# Mutating a minibinder against NusB

A tyrosine on one helix of NusB, the transcription antitermination protein of *Aromatoleum aromaticum*, offers a binder both an aromatic ring to pack against and a hydroxyl to hydrogen-bond with. Here a 68-residue minibinder is mutated against the surface around it. All structures and binding effects below are computed, and none is measured.

Target: MSSKAARRRAREFALQGIYQWLLSANSMLLIEEHVSQVSGFDKADRELFISLLRGTLNNVDDLQAEFAPFIHRAVHELSPVERAILLLATHELKHNLDTPYRVIINEAIELAKSYGGTDGHRFVNGVLDKLATQLRVTEVSAGRS

Starting binder: MSIEEEIERYLEYMTPELRELFEKVYAAARSNEALKSVLKNFLEYFRERGDEEEAIGHLRLLYSFVAQ

Folding the sequences together gives this model.
């Protein structure tokens, strides 16, 4: 298992790729290639990065449908960074069952603090707390703190 | 008007902090057409919204992507 730091870097690079995809007509493969060449990428968990980027970008509409009920505006009206974070975290909650939901939410909040606007992390936290009650029913019901 | 001319024109409307960070990202990206497209759409997004803190956050994300 890779280090927590290597997994955090993988999420940061995946966020970069998702953000680029949202703001351009660039293909997923071109984005993956460009992000893989960024300085410091060798410190990231490459397999996690690939799964996060491809898993998210191949499933954008389905992932957005999962979190859309918990926002009160159209998905395209979201900040591109917040939208990318929600896409990434929704993918992880849905498919990365070996990662505890609290870890996924905490990493998403840290990304929002680093790259989002004022109070974006509170918005992200609120959406993901609700989404986890649907996607991680058993884990959330266990009442873990 | 070329994308480069549009970008240079928008630089006049940025605060000094935002402009300095944008120029770093743009300088790193000028040989990369895909990233120029991202920057053009970034400018269009933030021209309408005007939220400097959010713009700086987005540029920090882009800068880590282009800093080589």
């Amino acid at each position: 298992m890779s280090s927590k730091a290597a997994r955090r870097r993988a999420r940061e690079f995946a966020l970069q790729g998702i953000y680029q995809w949202l703001l351009s007509a660039n293909s997923m493969l071109l984005i993956e290639e460009h992000v893989s060449q960024v300085s410091g990428f060798d410190k990231a968990d490459r397999e996690l990065f690939i799964s996060l980027l491809r898993g998210t970008l191949n499933n954008v509409d389905d992932l957005q449908a999962e979190f859309a009920p918990f926002i009160h505006r159209a998905v395209h009206e979201l900040s591109p960074v917040e939208r990318a974070i929600l896409l990434l975290a929704t993918h992880e909650l849905k498919h990365n069952l070996d990662t505890p939901y609290r870890v996924i939410i905490n990493e998403a909040i840290e990304l929002a603090k680093s790259y989002g606007g004022t109070d974006g992390h509170r918005f992200v936290n609120g959406v993901l707390d609700k989404l986890a009650t649907q996607l991680r029913v058993t884990e959330v019901s266990a009442g873990r703190s | 008007m070329s994308i480069e001319e549009e970008i240079e024109r928008y630089l006049e409307y940025m605060t000094p902090e935002l402009r300095e960070l944008f120029e770093k990202v743009y300088a790193a990206a000028r040989s990369n057409e895909a990233l120029k497209s991202v920057l053009k759409n970034f400018l269009e997004y933030f021209r309408e919204r005007g939220d400097e803190e959010e713009a700086i956050g987005h540029l920090r994300l882009l800068y880590s992507f282009v800093a080589q």

The binder meets NusB through its third and fourth helices. Each step mutates the best design so far and is compared with it.

## Step 1: A34R+H58F

Binder Ala34 only grazes the target, while His58 hydrogen-bonds to NusB's Tyr19 and Ser79 and packs against Tyr19, Pro80 and Val81. The pair is predicted to impair binding severely, and no reliable complex emerges. Phenylalanine cannot make those hydrogen bonds, though the bulky arginine may also contribute.

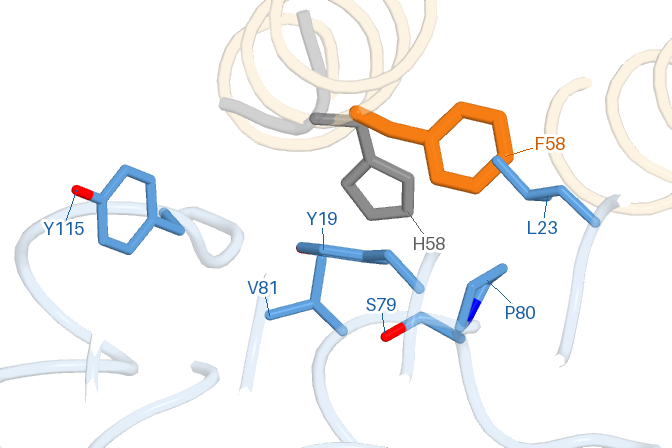
H58F near Tyr19, Ser79 and Pro80, with the old side chain gray, the new one orange and target residues blue. These views use one predicted model apiece and draw its polar contacts as dashes; the description keeps to bonds found in a majority of the models.

## Step 2: N41V+H58M

Binder Asn41 touches target Leu23 and hydrogen-bonds to its backbone; His58 again gives way to a nonpolar residue. The predicted loss is large, with no dependable pose. Removing polar anchors from both helices is a plausible cause.

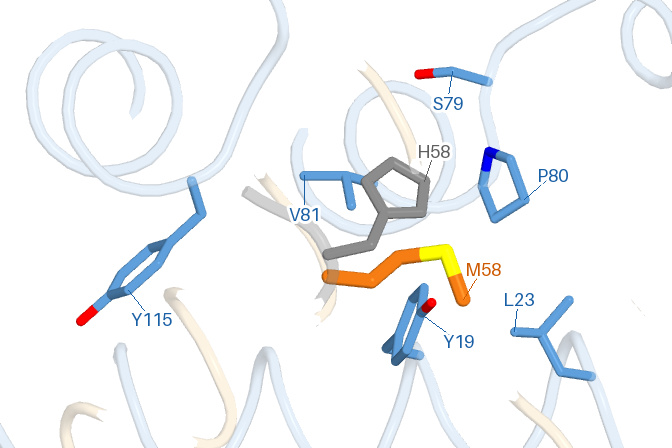
H58M beside target Tyr19, Ser79 and Val81.

## Step 3: V38I+Y45R+H58I

Alongside His58, this changes binder Val38, which lies against target Gln20 and Leu23, and Tyr45, which covers Pro80. The variant is inferior by the score and cannot be placed confidently. Position 58 again lacks a polar group, but the effects cannot be separated.

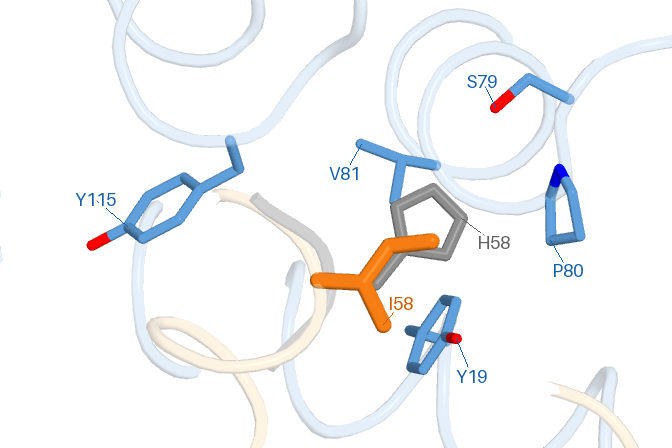
H58I with target Tyr19, Pro80 and Val81.

## Step 4: S37E+V38I+H58Q+A67P

Binder Val38 and His58 change again, with Ser37, which skims target Leu23 and Ser24, and Ala67, which skims Ser39. The set is predicted to be beneficial and is carried forward.

Gln58 keeps the packing and the Tyr19 hydrogen bond, though not the Ser79 bond. Glu37 reaches target Ser24 and bonds to Ala25's backbone, Ile38 retains valine's partners, and Pro67 makes no lasting contact. Elsewhere, binder Arg49 gains a bond to Glu77's backbone, while Glu54 approaches NusB's like-charged Glu82. The added backbone bonds may explain the gain.

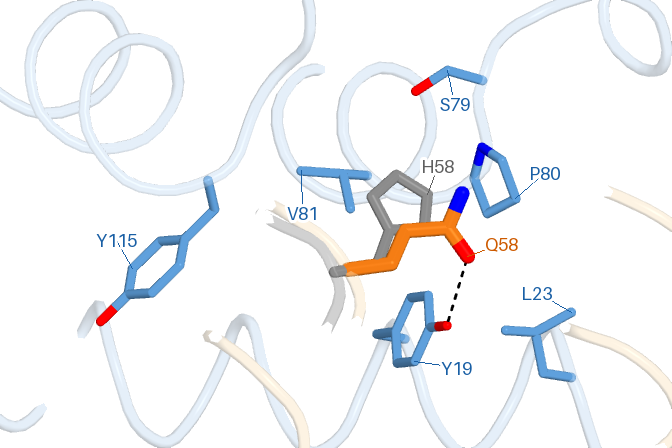
H58Q among target Tyr19, Ser79, Pro80 and Val81.

## Step 5: I38S+E53H+Q58Y

Binder Ile38 rests on target Gln20 and Leu23, Glu53 hydrogen-bonds to Thr118, and Gln58 to Tyr19. The combination is predicted to be strongly deleterious, leaving the pose uncertain. Serine gives up hydrophobic surface, and the rings may fit poorly where flexible chains sat.

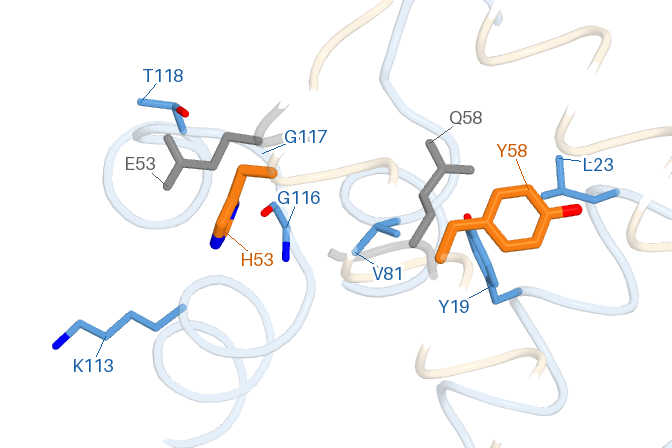
Q58Y and E53H with target Tyr19, Val81 and Thr118.

## Step 6: A34S+E53D

Binder Ala34 barely reaches target Asn26, and Glu53 bonds to Thr118. These mutations are predicted to improve binding, and both are kept. Ser34 hydrogen-bonds to Asn26, while Asp53 nestles against Gly117 and Thr118, adding a bond to the latter's backbone. Short polar side chains seem to suit these target loops.

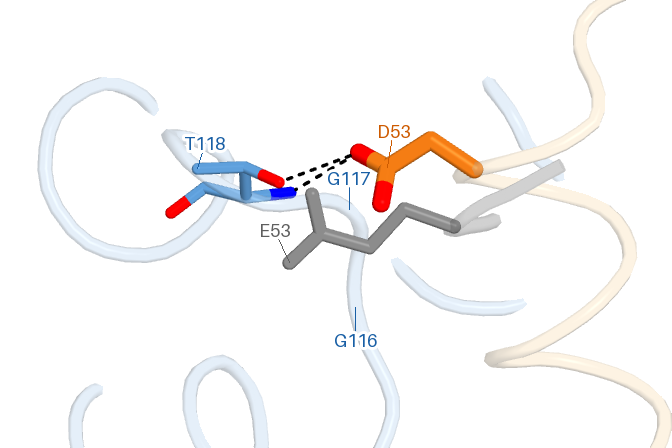
E53D beside target Gly116, Gly117 and Thr118.

## Step 7: R49P+Q58F

Binder Arg49 bonds to the backbone of target His76 and Glu77, and Gln58 to Tyr19. A large predicted loss follows, without a credible complex. Neither replacement can supply those bonds, and proline may distort the third helix.

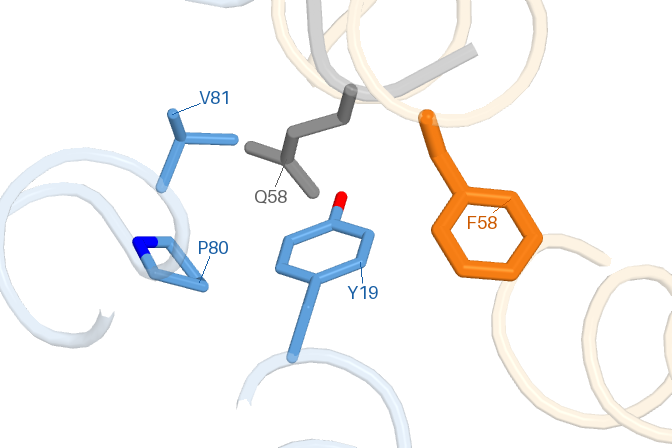
Q58F near target Tyr19, Pro80 and Val81.

## Step 8: Y45R+Q58H+L62M

Binder Tyr45 covers target Ser79 and Pro80, while Gln58 and Leu62 both meet Tyr19. By the score, the result is inferior. His58 and Met62 preserve their predecessors' contacts, and Arg45 touches Pro80 and bonds to Leu78's backbone. Binder Asn41 stops packing against Leu23, but the contacts do not clearly explain the decline.

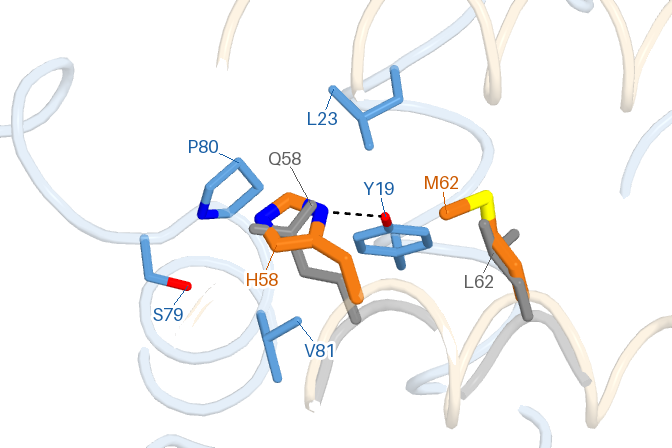
Q58H and L62M around target Tyr19, Pro80 and Val81.

## Step 9: E37A+D53W

Binder Glu37 bonds to the backbone of target Ala25, and Asp53 to Thr118. Replacing them is predicted to impair binding greatly. Trp53 still lies against Gly117 and Thr118 but forms no hydrogen bond, and Ala37 merely brushes Leu23. Packing alone apparently cannot replace the polar links to these loops.

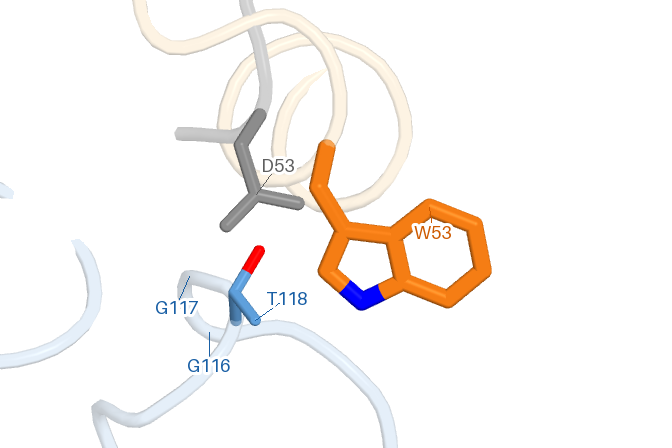
D53W against target Gly117 and Thr118.

## Step 10: Q58A+L61S

Binder Gln58 bonds to target Tyr19, and Leu61 sits among Leu15, Gln16, Tyr19 and Tyr115. The predicted loss is severe, and no trustworthy pose remains. Shrinking both probably hollows out the middle of the interface.

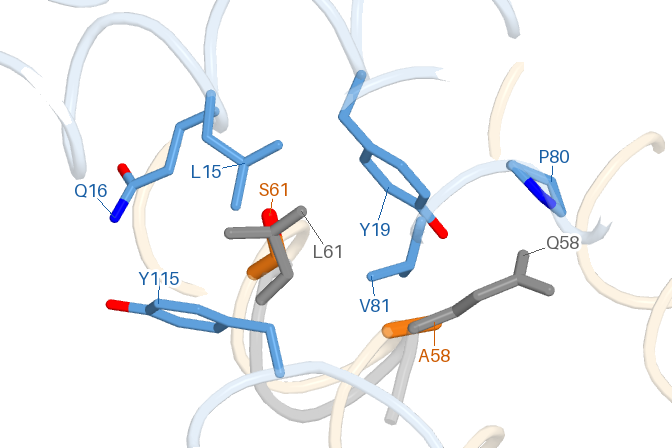
L61S and Q58A facing target Leu15, Tyr19 and Tyr115.

## Step 11: I38V+F42R+R49H+L61A

Binder Ile38 meets target Gln20 and Leu23, Phe42 grazes Tyr19 and Leu23, Arg49 holds the His76–Glu77 backbone, and Leu61 fills its hydrophobic niche. The set is predicted to be highly deleterious, with no convincing placement. Shortening Leu61 again is suspect, as is putting a charge at the formerly nonpolar position 42.

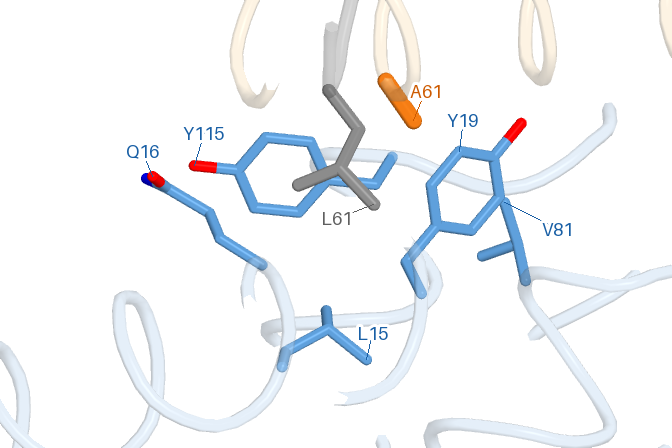
L61A near target Leu15, Gln16, Tyr19 and Tyr115.

## Step 12: S34L+E37M+D53T+Q58M

These binder residues hydrogen-bond to target Asn26, Ala25, Thr118 and Tyr19, respectively. The variant is far inferior by the score, and its pose is unresolved. Only threonine remains polar, so lost hydrogen bonding is the likely reason.

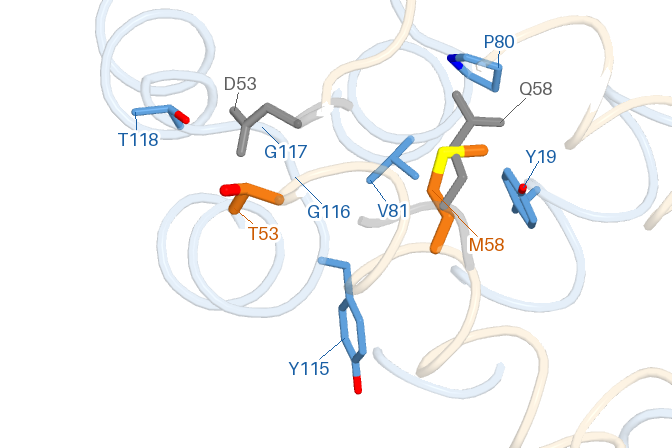
Q58M and D53T with target Tyr19, Val81 and Thr118.

## Step 13: N41E+R49P

Binder Asn41 bonds to the backbone of target Leu23, and Arg49 to that of His76 and Glu77. The outcome is a large predicted loss. Glu41 still touches Leu23 but loses the bond, and Pro49 has no stable contact. Backbone carbonyls need hydrogen-bond donors, which probably explains why these side chains serve poorly.

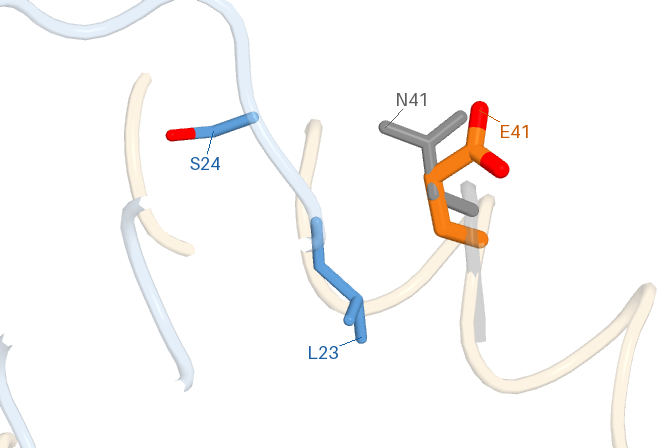
N41E beside target Leu23 and Ser24.

## Step 14: L35F+Y45D+L62M

Binder Leu35 has no persistent target contact, Tyr45 covers NusB's Ser79 and Pro80, and Leu62 touches Tyr19. Together the mutations are predicted to improve binding greatly, giving a new best design so far.

Phe35 reaches target His34, Asp45 still touches Pro80, and Met62 stays on Tyr19. Binder Arg49 gains contact with Ser79 and a bond to Leu78's backbone. Aspartate, one helical turn away, may make room for the arginine or orient it. L62M also appeared in step 8, so it does not ensure a gain.

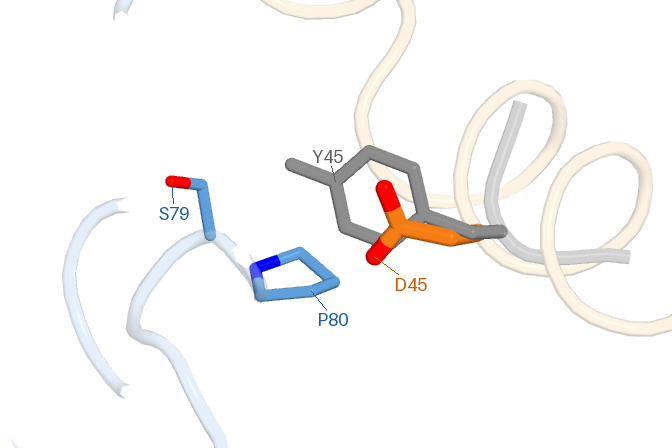
Y45D next to target Ser79 and Pro80.

## Step 15: D45A+R60E

Binder Asp45 touches target Pro80, and Arg60 lies against Tyr115. This pair is predicted to be strongly deleterious. Ala45 loses contact, Glu60 only grazes Ser114 and Tyr115, and Arg49 lets go of Leu78 and Ser79. That fits a supporting role for Asp45, although losing arginine's packing on the aromatic ring could matter as much.

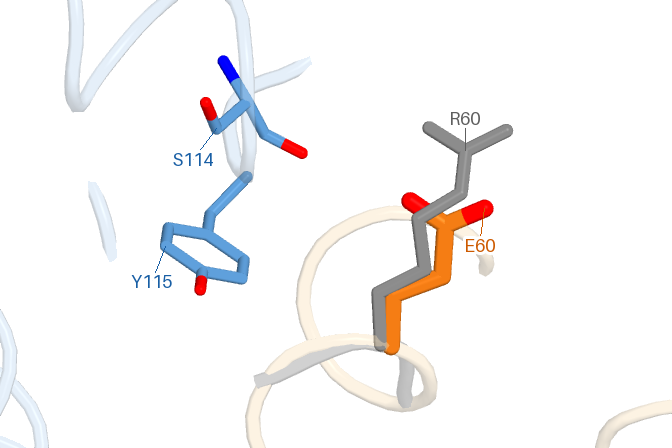
R60E near target Ser114 and Tyr115.

## Step 16: L11K+E12P

Binder Leu11 and Glu12, in the first helix, make no steady contact with NusB. Their replacement brings a predicted gain and is retained. The new residues also stay off the target, so contacts offer no explanation; an effect on the binder's own fold is possible.

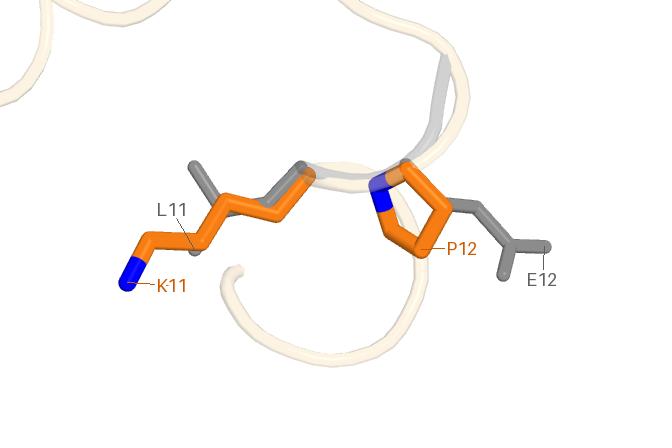
L11K and E12P, with no target residue close enough to be drawn.

## The resulting design

The best design overall combines steps 4, 6, 14 and 16. It is far superior to the start by the score, and its interface is predicted with confidence.

Final binder: MSIEEEIERYKPYMTPELRELFEKVYAAARSNESFKEILKNFLEDFRERGDEDEAIGQLRLMYSFVPQ

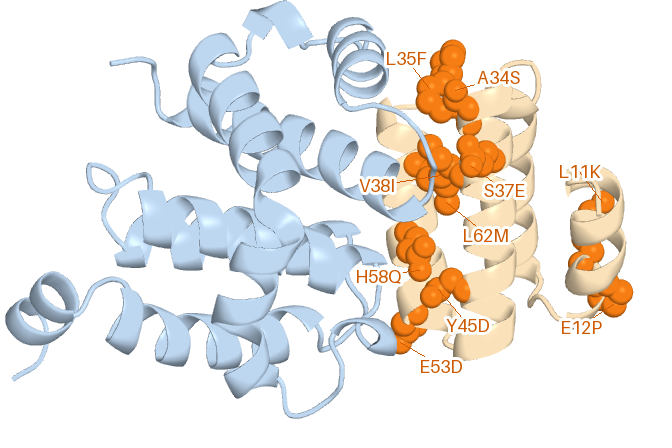
The final complex, with the target pale blue, the binder pale orange and the mutated side chains as orange spheres.

## What NusB asks of a binder

Because mutations came in groups, preferences at single positions are inferences. The predictions favor a hydrophobic center: binder Leu61, Met62 and Phe65 around target Tyr19, Ile38 on Gln20 and Leu23, and Phe35 on His34. Position 58 appears to need a medium-sized polar side chain that bonds to Tyr19, with glutamine in the best design and histidine also making the bond.

Around this center, they favor polar links: donors at binder 41 and 49 for the backbone of target Leu23 and Glu77–Leu78, Glu37 for Ala25's backbone, and Asp53 for Thr118. Aspartate at 45 and arginine at 60 suit the edges by Pro80 and Tyr115.

The predictions argue against nonpolar residues or tyrosine at 58, small residues at 61, proline at 49, and trading the rim's hydrogen bonds for bulk.